Engineer: The target is peptidyl-prolyl cis-trans isomerase C.

Target sequence: MVPMLLGWHGDDSMAIRRAHASHILLRQKSDAVRILSEIQEAKKPLKVFEKAAKKHSKCPSGQRGGDLGWFHERQMAREFSAACFEQPLKEVDRFVKTEFGYHLIWVHERDE

Starting binder: EKRREYVREMVIFRGKMMLSYVRPEDTRLSREIARQLEELIERMRRAESVEEMRRIYRDMNRVMDVYIAKLEAMQ

Backbone model:
């Protein structure tokens, strides 16, 4: 175990961005395109998102509506993290490709 | 039982996401960090108790904290 540098964690002016997000992980691009449209057209997009996560997501988080909890920007794949801090809150405006497949991301909240 | 397996799978997923962040740097530092994360993922596959799973996740986060601190020091 390596000790942390003094003053590095939480006390410094260094910005470590954090987000609370949910995602749906899909293997096929066609599924990502279809489900993205369904969420964007929905009257209750979060409900549709969570139902789609439970039904289609390849990540275990799918059984909880896709919820990943809080994470900081360097704890996820770079493409995933970039999207989490670029896209609008409480909306899915795109899919994101990573080595794991295609992600639809719902960012509940950011601490920047 | 179900909760335990959920925790195992989610921690492994988180570890793989951390690896995906670290590997593209392809430096001596990033390769060492990746090796530590890979070992923790393997320990997680074998973990039998929630206490051990919690310790493994804490260790993963600690490894990432060290990585970030060293990257910042290289500025």
């Amino acid at each position: 175990m390596v000790p942390m540098l003094l003053g590095w964690h939480g006390d410094d002016s260094m910005a470590i961005r954090r987000a609370h997000a949910s995602h749906i992980l899909l293997r096929q691009k066609s599924d990502a395109v279809r489900i993205l449209s369904e969420i964007q057209e929905a009257k209750k997009p979060l409900k549709v998102f969570e139902k789609a996560a439970k039904k289609h997501s390849k990540c275990p988080s799918g059984q909880r509506g896709g919820d990943l909890g809080w994470f900081h920007e360097r704890q996820m794949a770079r493409e995933f993290s970039a999207a989490c801090f670029e896209q609008p809150l409480k909306e899915v405006d795109r899919f994101v490709k990573t080595e794991f497949g295609y992600h639809l991301i719902w960012v509940h909240e950011r601490d920047e | 039982e179900k909760r335990r397996e959920y925790v195992r799978e989610m921690v492994i997923f988180r570890g793989k996401m951390m690896l995906s962040y670290v590997r593209p740097e392809d430096t001596r530092l990033s390769r060492e960090i990746a090796r530590q994360l890979e070992e923790l993922i393997e320990r997680m596959r074998r973990a039998e108790s929630v206490e051990e799973m919690r310790r493994i996740y804490r260790d993963m986060n600690r490894v990432m904290d060290v990585y970030i601190a060293k990257l910042e020091a290289m500025q």

Analyst: All structures and binding effects here are predicted by computation, not measured.

Engineer: The first step takes the binder's tyrosine 21 to serine, in helix 1. What does the tyrosine touch?

Analyst: It lies against the target's Arg74 and Arg78 and hydrogen-bonds to both, to Arg78 through its own backbone. The substitution is favored by the calculation and becomes the running best. Ser21 hydrogen-bonds to the Arg74 backbone, the binder shifts, and its Glu25 and Tyr67 also engage Arg74. Removing the ring probably lets these polar groups settle around the arginine.

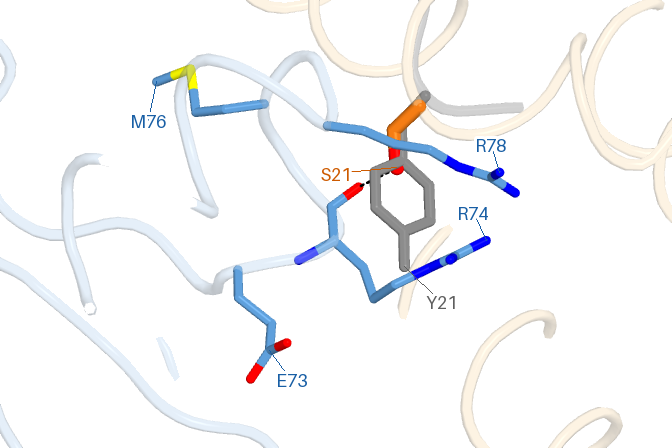
Tyrosine 21 to serine near the target's Arg74 and Arg78, with the old side chain gray, the new one orange and target residues blue. In every panel, a dashed line is a polar contact in that particular model; only those that persist from model to model count as bonds in the text.

Engineer: What about methionine 10 to glutamate, in the same helix?

Analyst: Met10 rests on the target's Pro60 and Ser61. Glutamate is computed to be favorable, so it joins Ser21 in the running best. It keeps the Pro60 contact and forms a salt bridge with the target's Arg64. The likely benefit is an opposite charge for that arginine, which now also has the binder's Arg14 nearby.

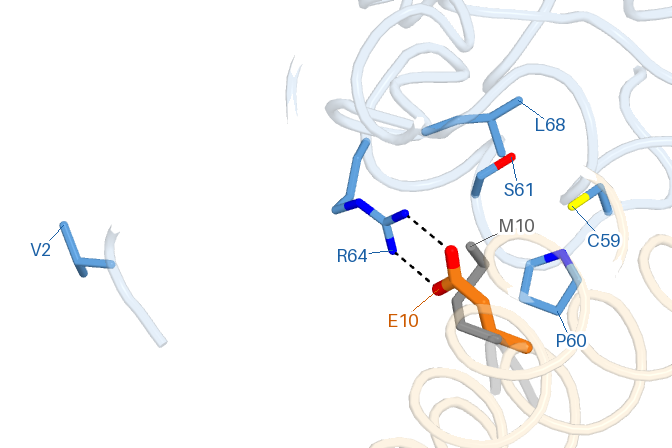
Methionine 10 to glutamate, with the target's Pro60, Ser61 and Arg64.

Engineer: And arginine 14 to serine?

Analyst: Besides sitting near that like charge, Arg14 in helix 1 leans on the target's Leu68 and hydrogen-bonds to its backbone. The calculation strongly disfavors serine. It holds no lasting target contact, and the binder moves. Losing the reach to Leu68 apparently costs more than any relief of repulsion gives back.

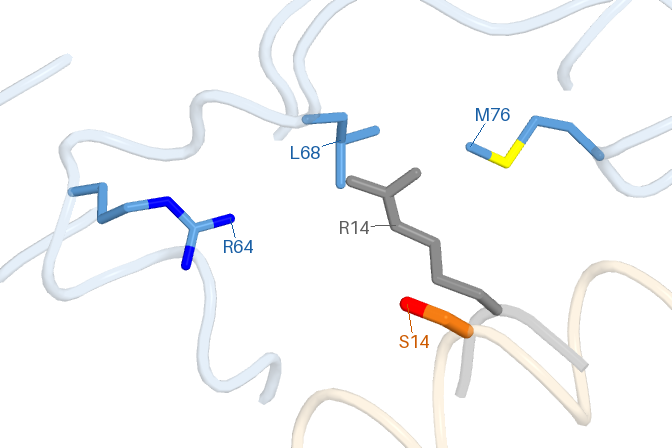
Arginine 14 to serine, with the target's Arg64, Leu68 and Met76.

Engineer: Suppose we take arginine 14 to lysine instead.

Analyst: Again the starting point is arginine's packing and hydrogen bond at the target's Leu68. Lysine is disfavored, though less severely than serine. It preserves the hydrogen bond but not the packing, which suggests that a long donor does part of the job and arginine's broad, flat tip does the rest.

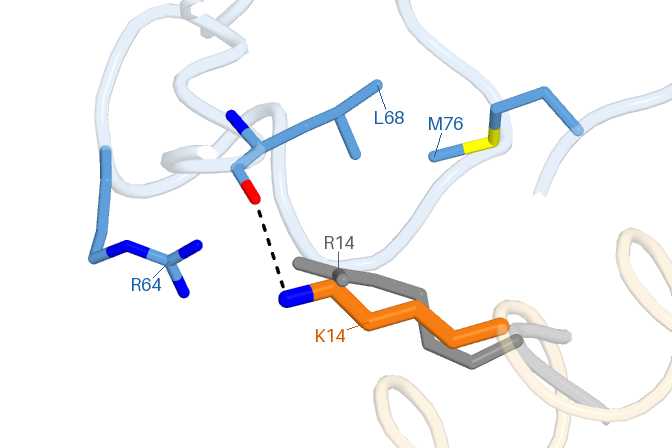
Arginine 14 to lysine, with the target's Arg64, Leu68 and Met76.

Engineer: With Arg14 retained, how does methionine 18 to isoleucine fare?

Analyst: Met18, in helix 1, lies against the target's Gln75. This substitution is computed to be highly unfavorable. Ile18 still touches Gln75, but in helix 3 the binder's Asn61 loses its hydrogen bond to that glutamine and Ile68 loses contact with the target's Arg74. A stiff side chain branching close to the backbone may disturb how the two helices sit.

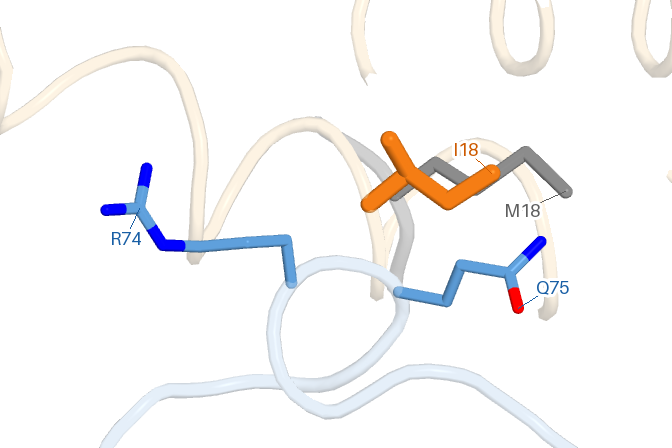
Methionine 18 to isoleucine, with the target's Arg74 and Gln75.

Engineer: What happens with tyrosine 6 to glutamine?

Analyst: Early in helix 1, Tyr6 rests on the target's Gln63. The calculation sees little difference, and tyrosine stays. Gln6 hydrogen-bonds to Gln63, seemingly an even trade for the ring's contact.

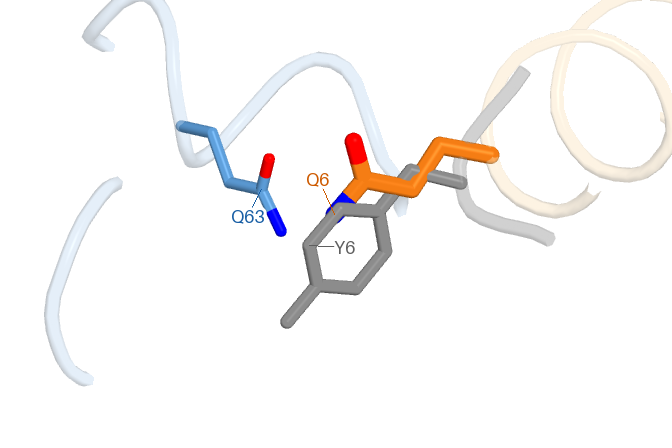
Tyrosine 6 to glutamine, beside the target's Gln63.

Engineer: And methionine 17 to glutamine?

Analyst: Met17 reaches from helix 1 in among the target's Met76, Ala77, Phe80 and Phe100. Glutamine is heavily disfavored by the calculation. It still meets Met76 and Phe100 and hydrogen-bonds to the Ala77 backbone, but no longer packs against Ala77 or Phe80. An amide gives up water to enter such a greasy pocket, and the new bond probably cannot repay that.

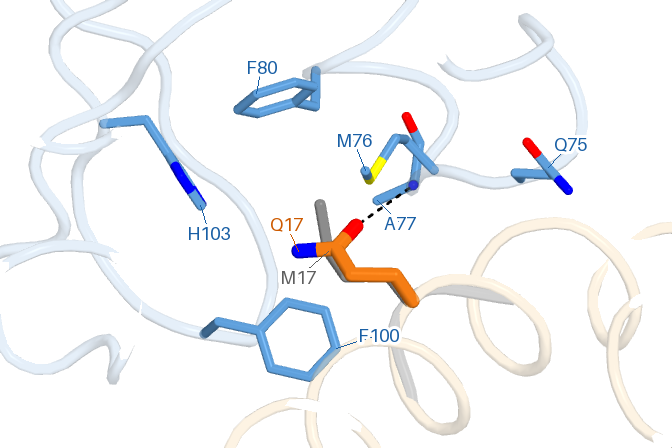
Methionine 17 to glutamine, among the target's Met76, Ala77, Phe80 and Phe100.

Engineer: Over in helix 3, what does leucine 71 to phenylalanine do?

Analyst: Leu71 only grazes the target's Arg74. The step is computed to be about neutral and is not kept. Phe71 finds no consistent partner on the target, so its larger surface seems to go unused.

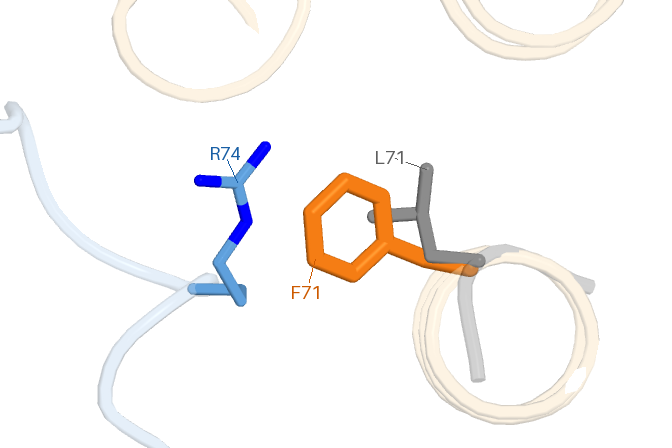
Leucine 71 to phenylalanine, near the target's Arg74.

Engineer: Next door, how about glutamate 72 to tyrosine?

Analyst: Glu72 brushes the target's stretch from Ser13 to Ile16. The calculation has no real preference, so glutamate remains. Tyr72 settles against the target's Ala15, but that contact at the rim appears to add little.

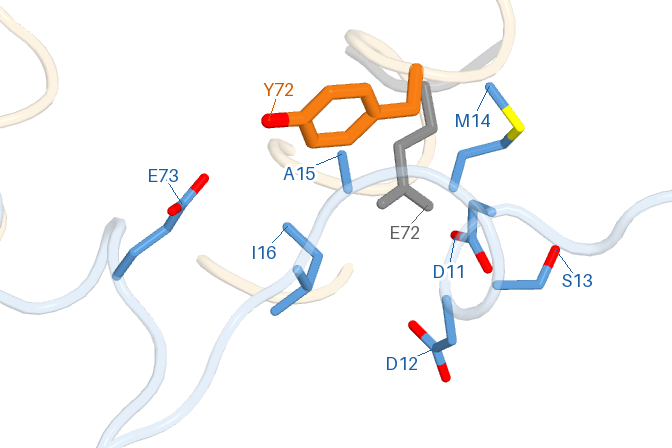
Glutamate 72 to tyrosine, along the target's Ser13, Met14, Ala15 and Ile16.

Engineer: Back in helix 1, what of methionine 18 to serine?

Analyst: The running best still has Met18 against the target's Gln75. Serine leaves the computed outcome essentially unchanged and is not adopted. Ser18 hydrogen-bonds to the Gln75 backbone through both its side chain and its own backbone. The binder's Asn61 and Ile68 lose the same contacts as with isoleucine, so those losses alone cannot explain that earlier penalty. Serine's bonds may compensate, or isoleucine's shape may be the real difficulty.

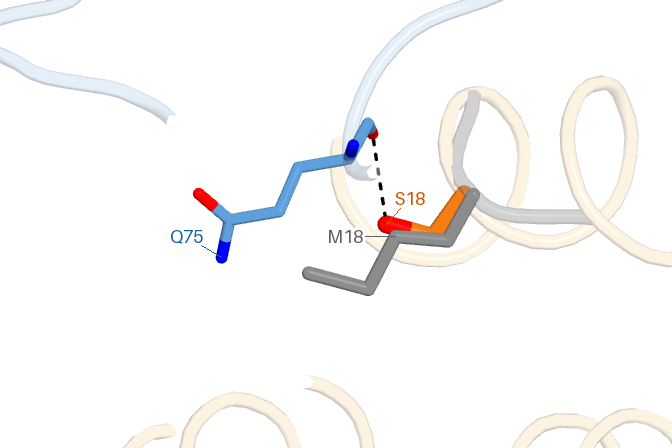
Methionine 18 to serine, beside the target's Gln75.

Engineer: How does the binder take isoleucine 68 to histidine?

Analyst: Its Ile68, in helix 3, packs against the target's Ile16 and Arg74. Histidine is computed to be very unfavorable. It touches Arg74 but not Ile16, and the binder shifts, with Glu10 leaving the target's Pro60 and Met64 leaving Arg74. A polar ring probably fits poorly where a compact hydrocarbon sat, enough to unsettle even the far end of the interface.

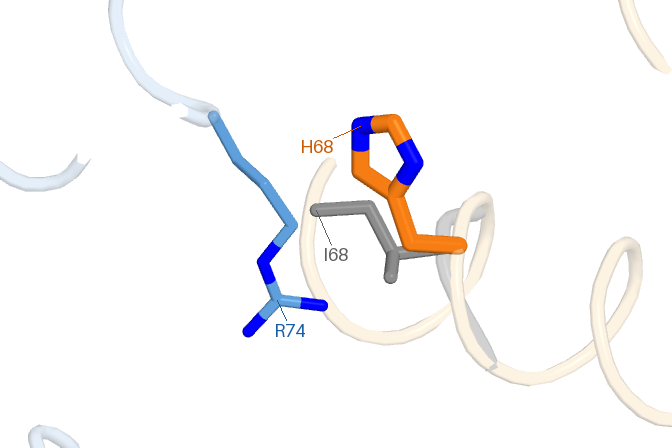
Isoleucine 68 to histidine beside the target's Arg74, with the old binder laid onto the new pose.

Engineer: And methionine 17 to alanine?

Analyst: This is the methionine nestled among the target's Met76, Ala77, Phe80 and Phe100. The calculation disfavors alanine by a wide margin. Ala17 packs against Met76 alone, presumably leaving the pocket largely empty. Glutamine offers length and alanine offers nonpolar character, but the site seems to need both together.

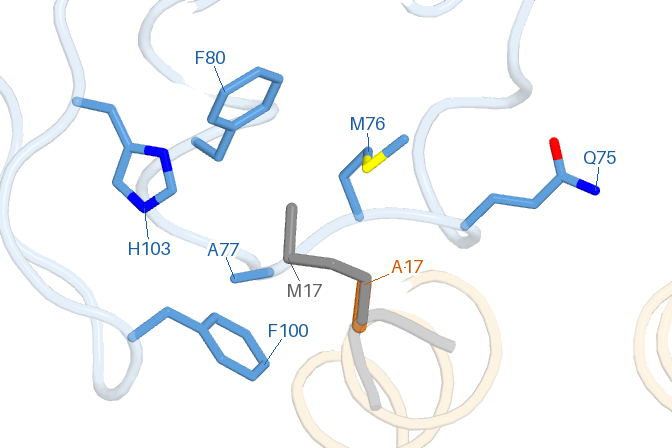
Methionine 17 to alanine, among the target's Met76, Ala77, Phe80 and Phe100.

Engineer: What comes of methionine 64 to aspartate?

Analyst: Met64, in helix 3, lies along the target's Arg74. Aspartate is computed to be unfavorable. It hydrogen-bonds to the target's His72 and Gln75 and makes no salt bridge with Arg74. Meanwhile the binder's Asn61 lets go of Gln75, and Phe13 comes off the target's Phe100. The new bonds probably fail to cover the lost contacts and the cost of drawing a charge out of water.

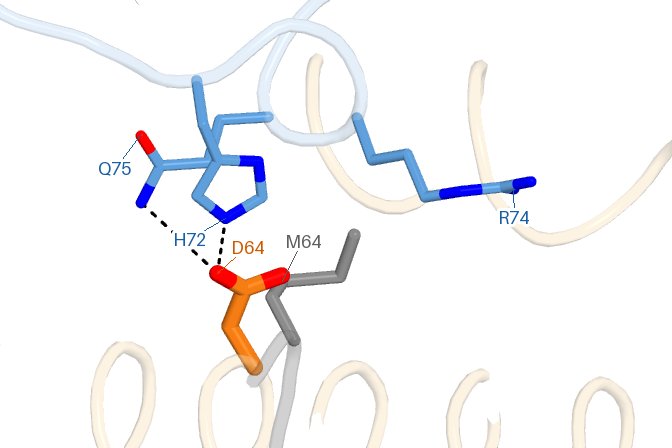
Methionine 64 to aspartate, with the target's His72, Arg74 and Gln75.

Engineer: Consider isoleucine 68 to valine.

Analyst: The isoleucine spans the target's Ile16 and Arg74. The calculation favors valine, which enters the running best alongside Glu10 and Ser21. Val68 keeps both contacts, and the binder's Asp65 gains a hydrogen bond to the target's His72. Unlike histidine, valine preserves the branched, nonpolar character, and being a carbon smaller than isoleucine may let helix 3 seat more comfortably.

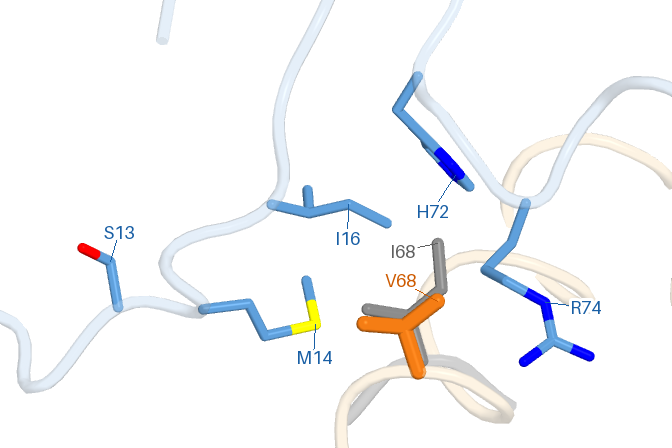
Isoleucine 68 to valine, with the target's Ile16, His72 and Arg74.

Engineer: On that background, what does glutamate 72 to lysine do?

Analyst: Glu72 now rests against the target's Met14. Reversing the charge makes little computed difference, and glutamate is retained. Lys72 hydrogen-bonds to the backbone of the target's Ala15. With acidic, aromatic and basic residues all tolerated, this position seems to contribute little.

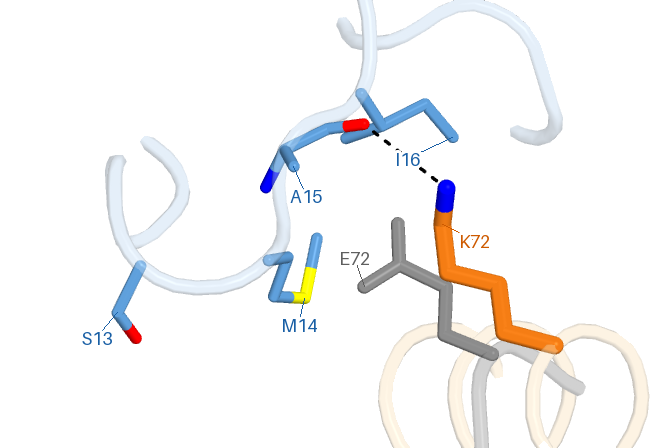
Glutamate 72 to lysine, near the target's Met14 and Ala15.

Engineer: And lysine 16 to tyrosine?

Analyst: Lys16, in helix 1, leans on the target's Phe100. The substitution is neither favored nor disfavored to any real degree, so lysine stays. Tyr16 leans on the same ring, suggesting that lysine's hydrocarbon stem already supplies what this contact can use.

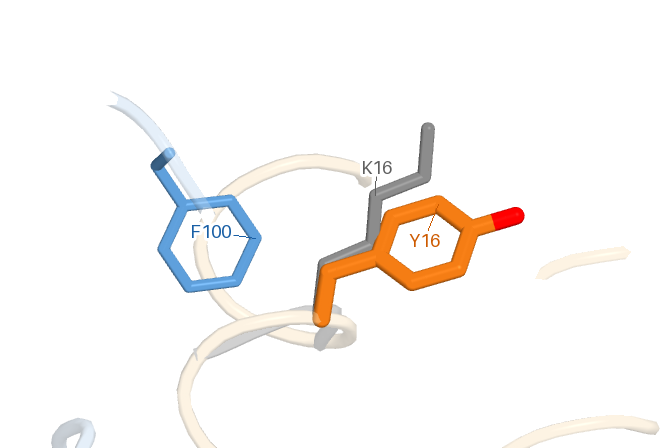
Lysine 16 to tyrosine, beside the target's Phe100.

Engineer: How about tyrosine 6 to valine?

Analyst: Tyr6 still sits against the target's Gln63. The computed result is about level with the running best, which stands. Val6 gives up Gln63 and merely skims the target's Pro60. Since glutamine is also tolerated, the ring's contact looks dispensable.

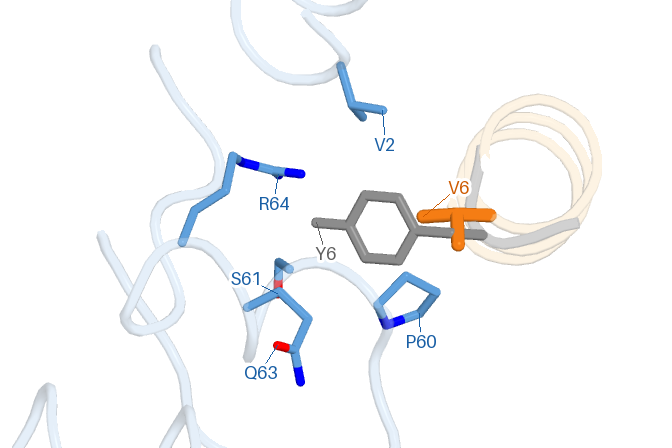
Tyrosine 6 to valine, near the target's Pro60 and Gln63.

Engineer: A turn along the helix, what about glutamate 9 to aspartate?

Analyst: Glu9 has only a glancing contact with the target's Pro60. The calculation is indifferent, and glutamate is kept. Asp9 is just as loosely engaged, so shortening the side chain probably changes little that the target encounters.

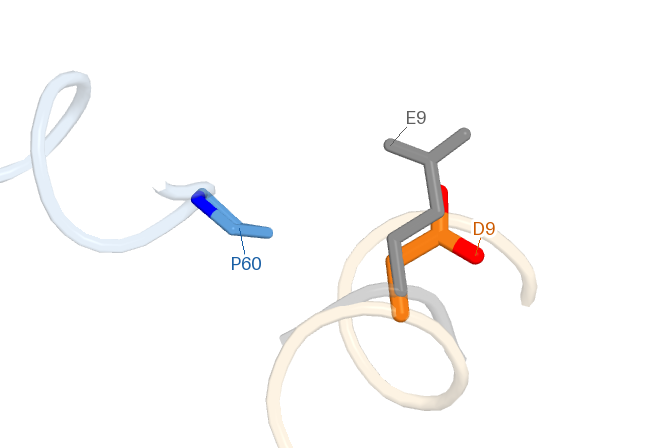
Glutamate 9 to aspartate, near the target's Pro60.

Engineer: What happens with serine 21 to alanine?

Analyst: Ser21 is hydrogen-bonded to both the backbone and the side chain of the target's Arg74. Alanine is disfavored by the calculation, so serine stays. Ala21 loses those bonds and only brushes the target's Arg74, Met76 and Ala77. Serine's advantage over tyrosine therefore seems to involve its hydroxyl as well as its small size.

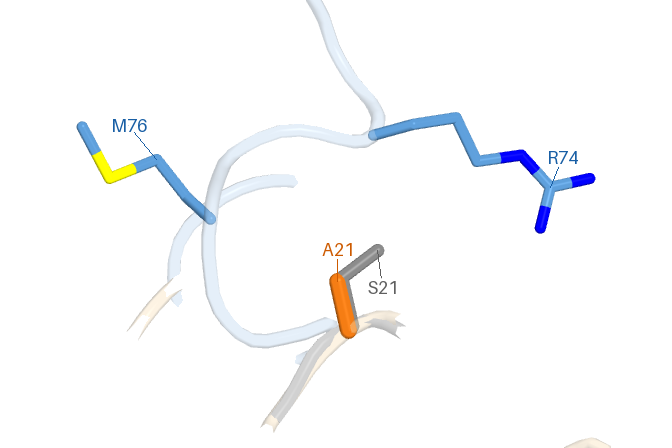
Serine 21 to alanine, with the target's Arg74 and Met76.

Engineer: Which design comes out best overall?

Analyst: The one combining tyrosine 21 to serine, methionine 10 to glutamate and isoleucine 68 to valine. The calculation favors it strongly over the start, and its interface is predicted with confidence.

Final binder: EKRREYVREEVIFRGKMMLSSVRPEDTRLSREIARQLEELIERMRRAESVEEMRRIYRDMNRVMDVYVAKLEAMQ

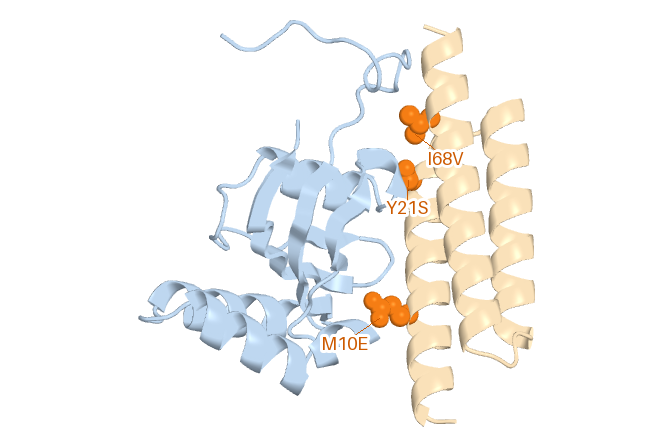
The whole final complex, with the target pale blue, the binder pale orange and the side chains that differ from the start as orange spheres.

Engineer: So what does this target want from a binder?

Analyst: In helix 1, the predictions favor a long nonpolar side chain, methionine, at position 17 to fill the target's pocket around Phe80 and Phe100. They favor arginine at 14 to reach the target's Leu68, glutamate at 10 to pair with its Arg64, and a small hydroxyl-bearing serine at 21 to bond with its Arg74. The binder's Phe13 and Ser20 also make contact near Phe100, but no substitution tests them.

In helix 3, they favor a compact nonpolar valine at 68, against the target's Ile16 and Arg74, and methionine over aspartate at 64. Binder positions 6, 9, 16, 71 and 72 tolerate the substitutions tried without a clear computed gain, and 18 accepts methionine or serine.

The predictions argue against shrinking position 17 or making it polar, replacing Arg14 with serine or lysine, and placing isoleucine at 18, alanine at 21 or histidine at 68. As positions 17 and 64 show, a new hydrogen bond need not improve predicted binding when it comes at the expense of nonpolar packing.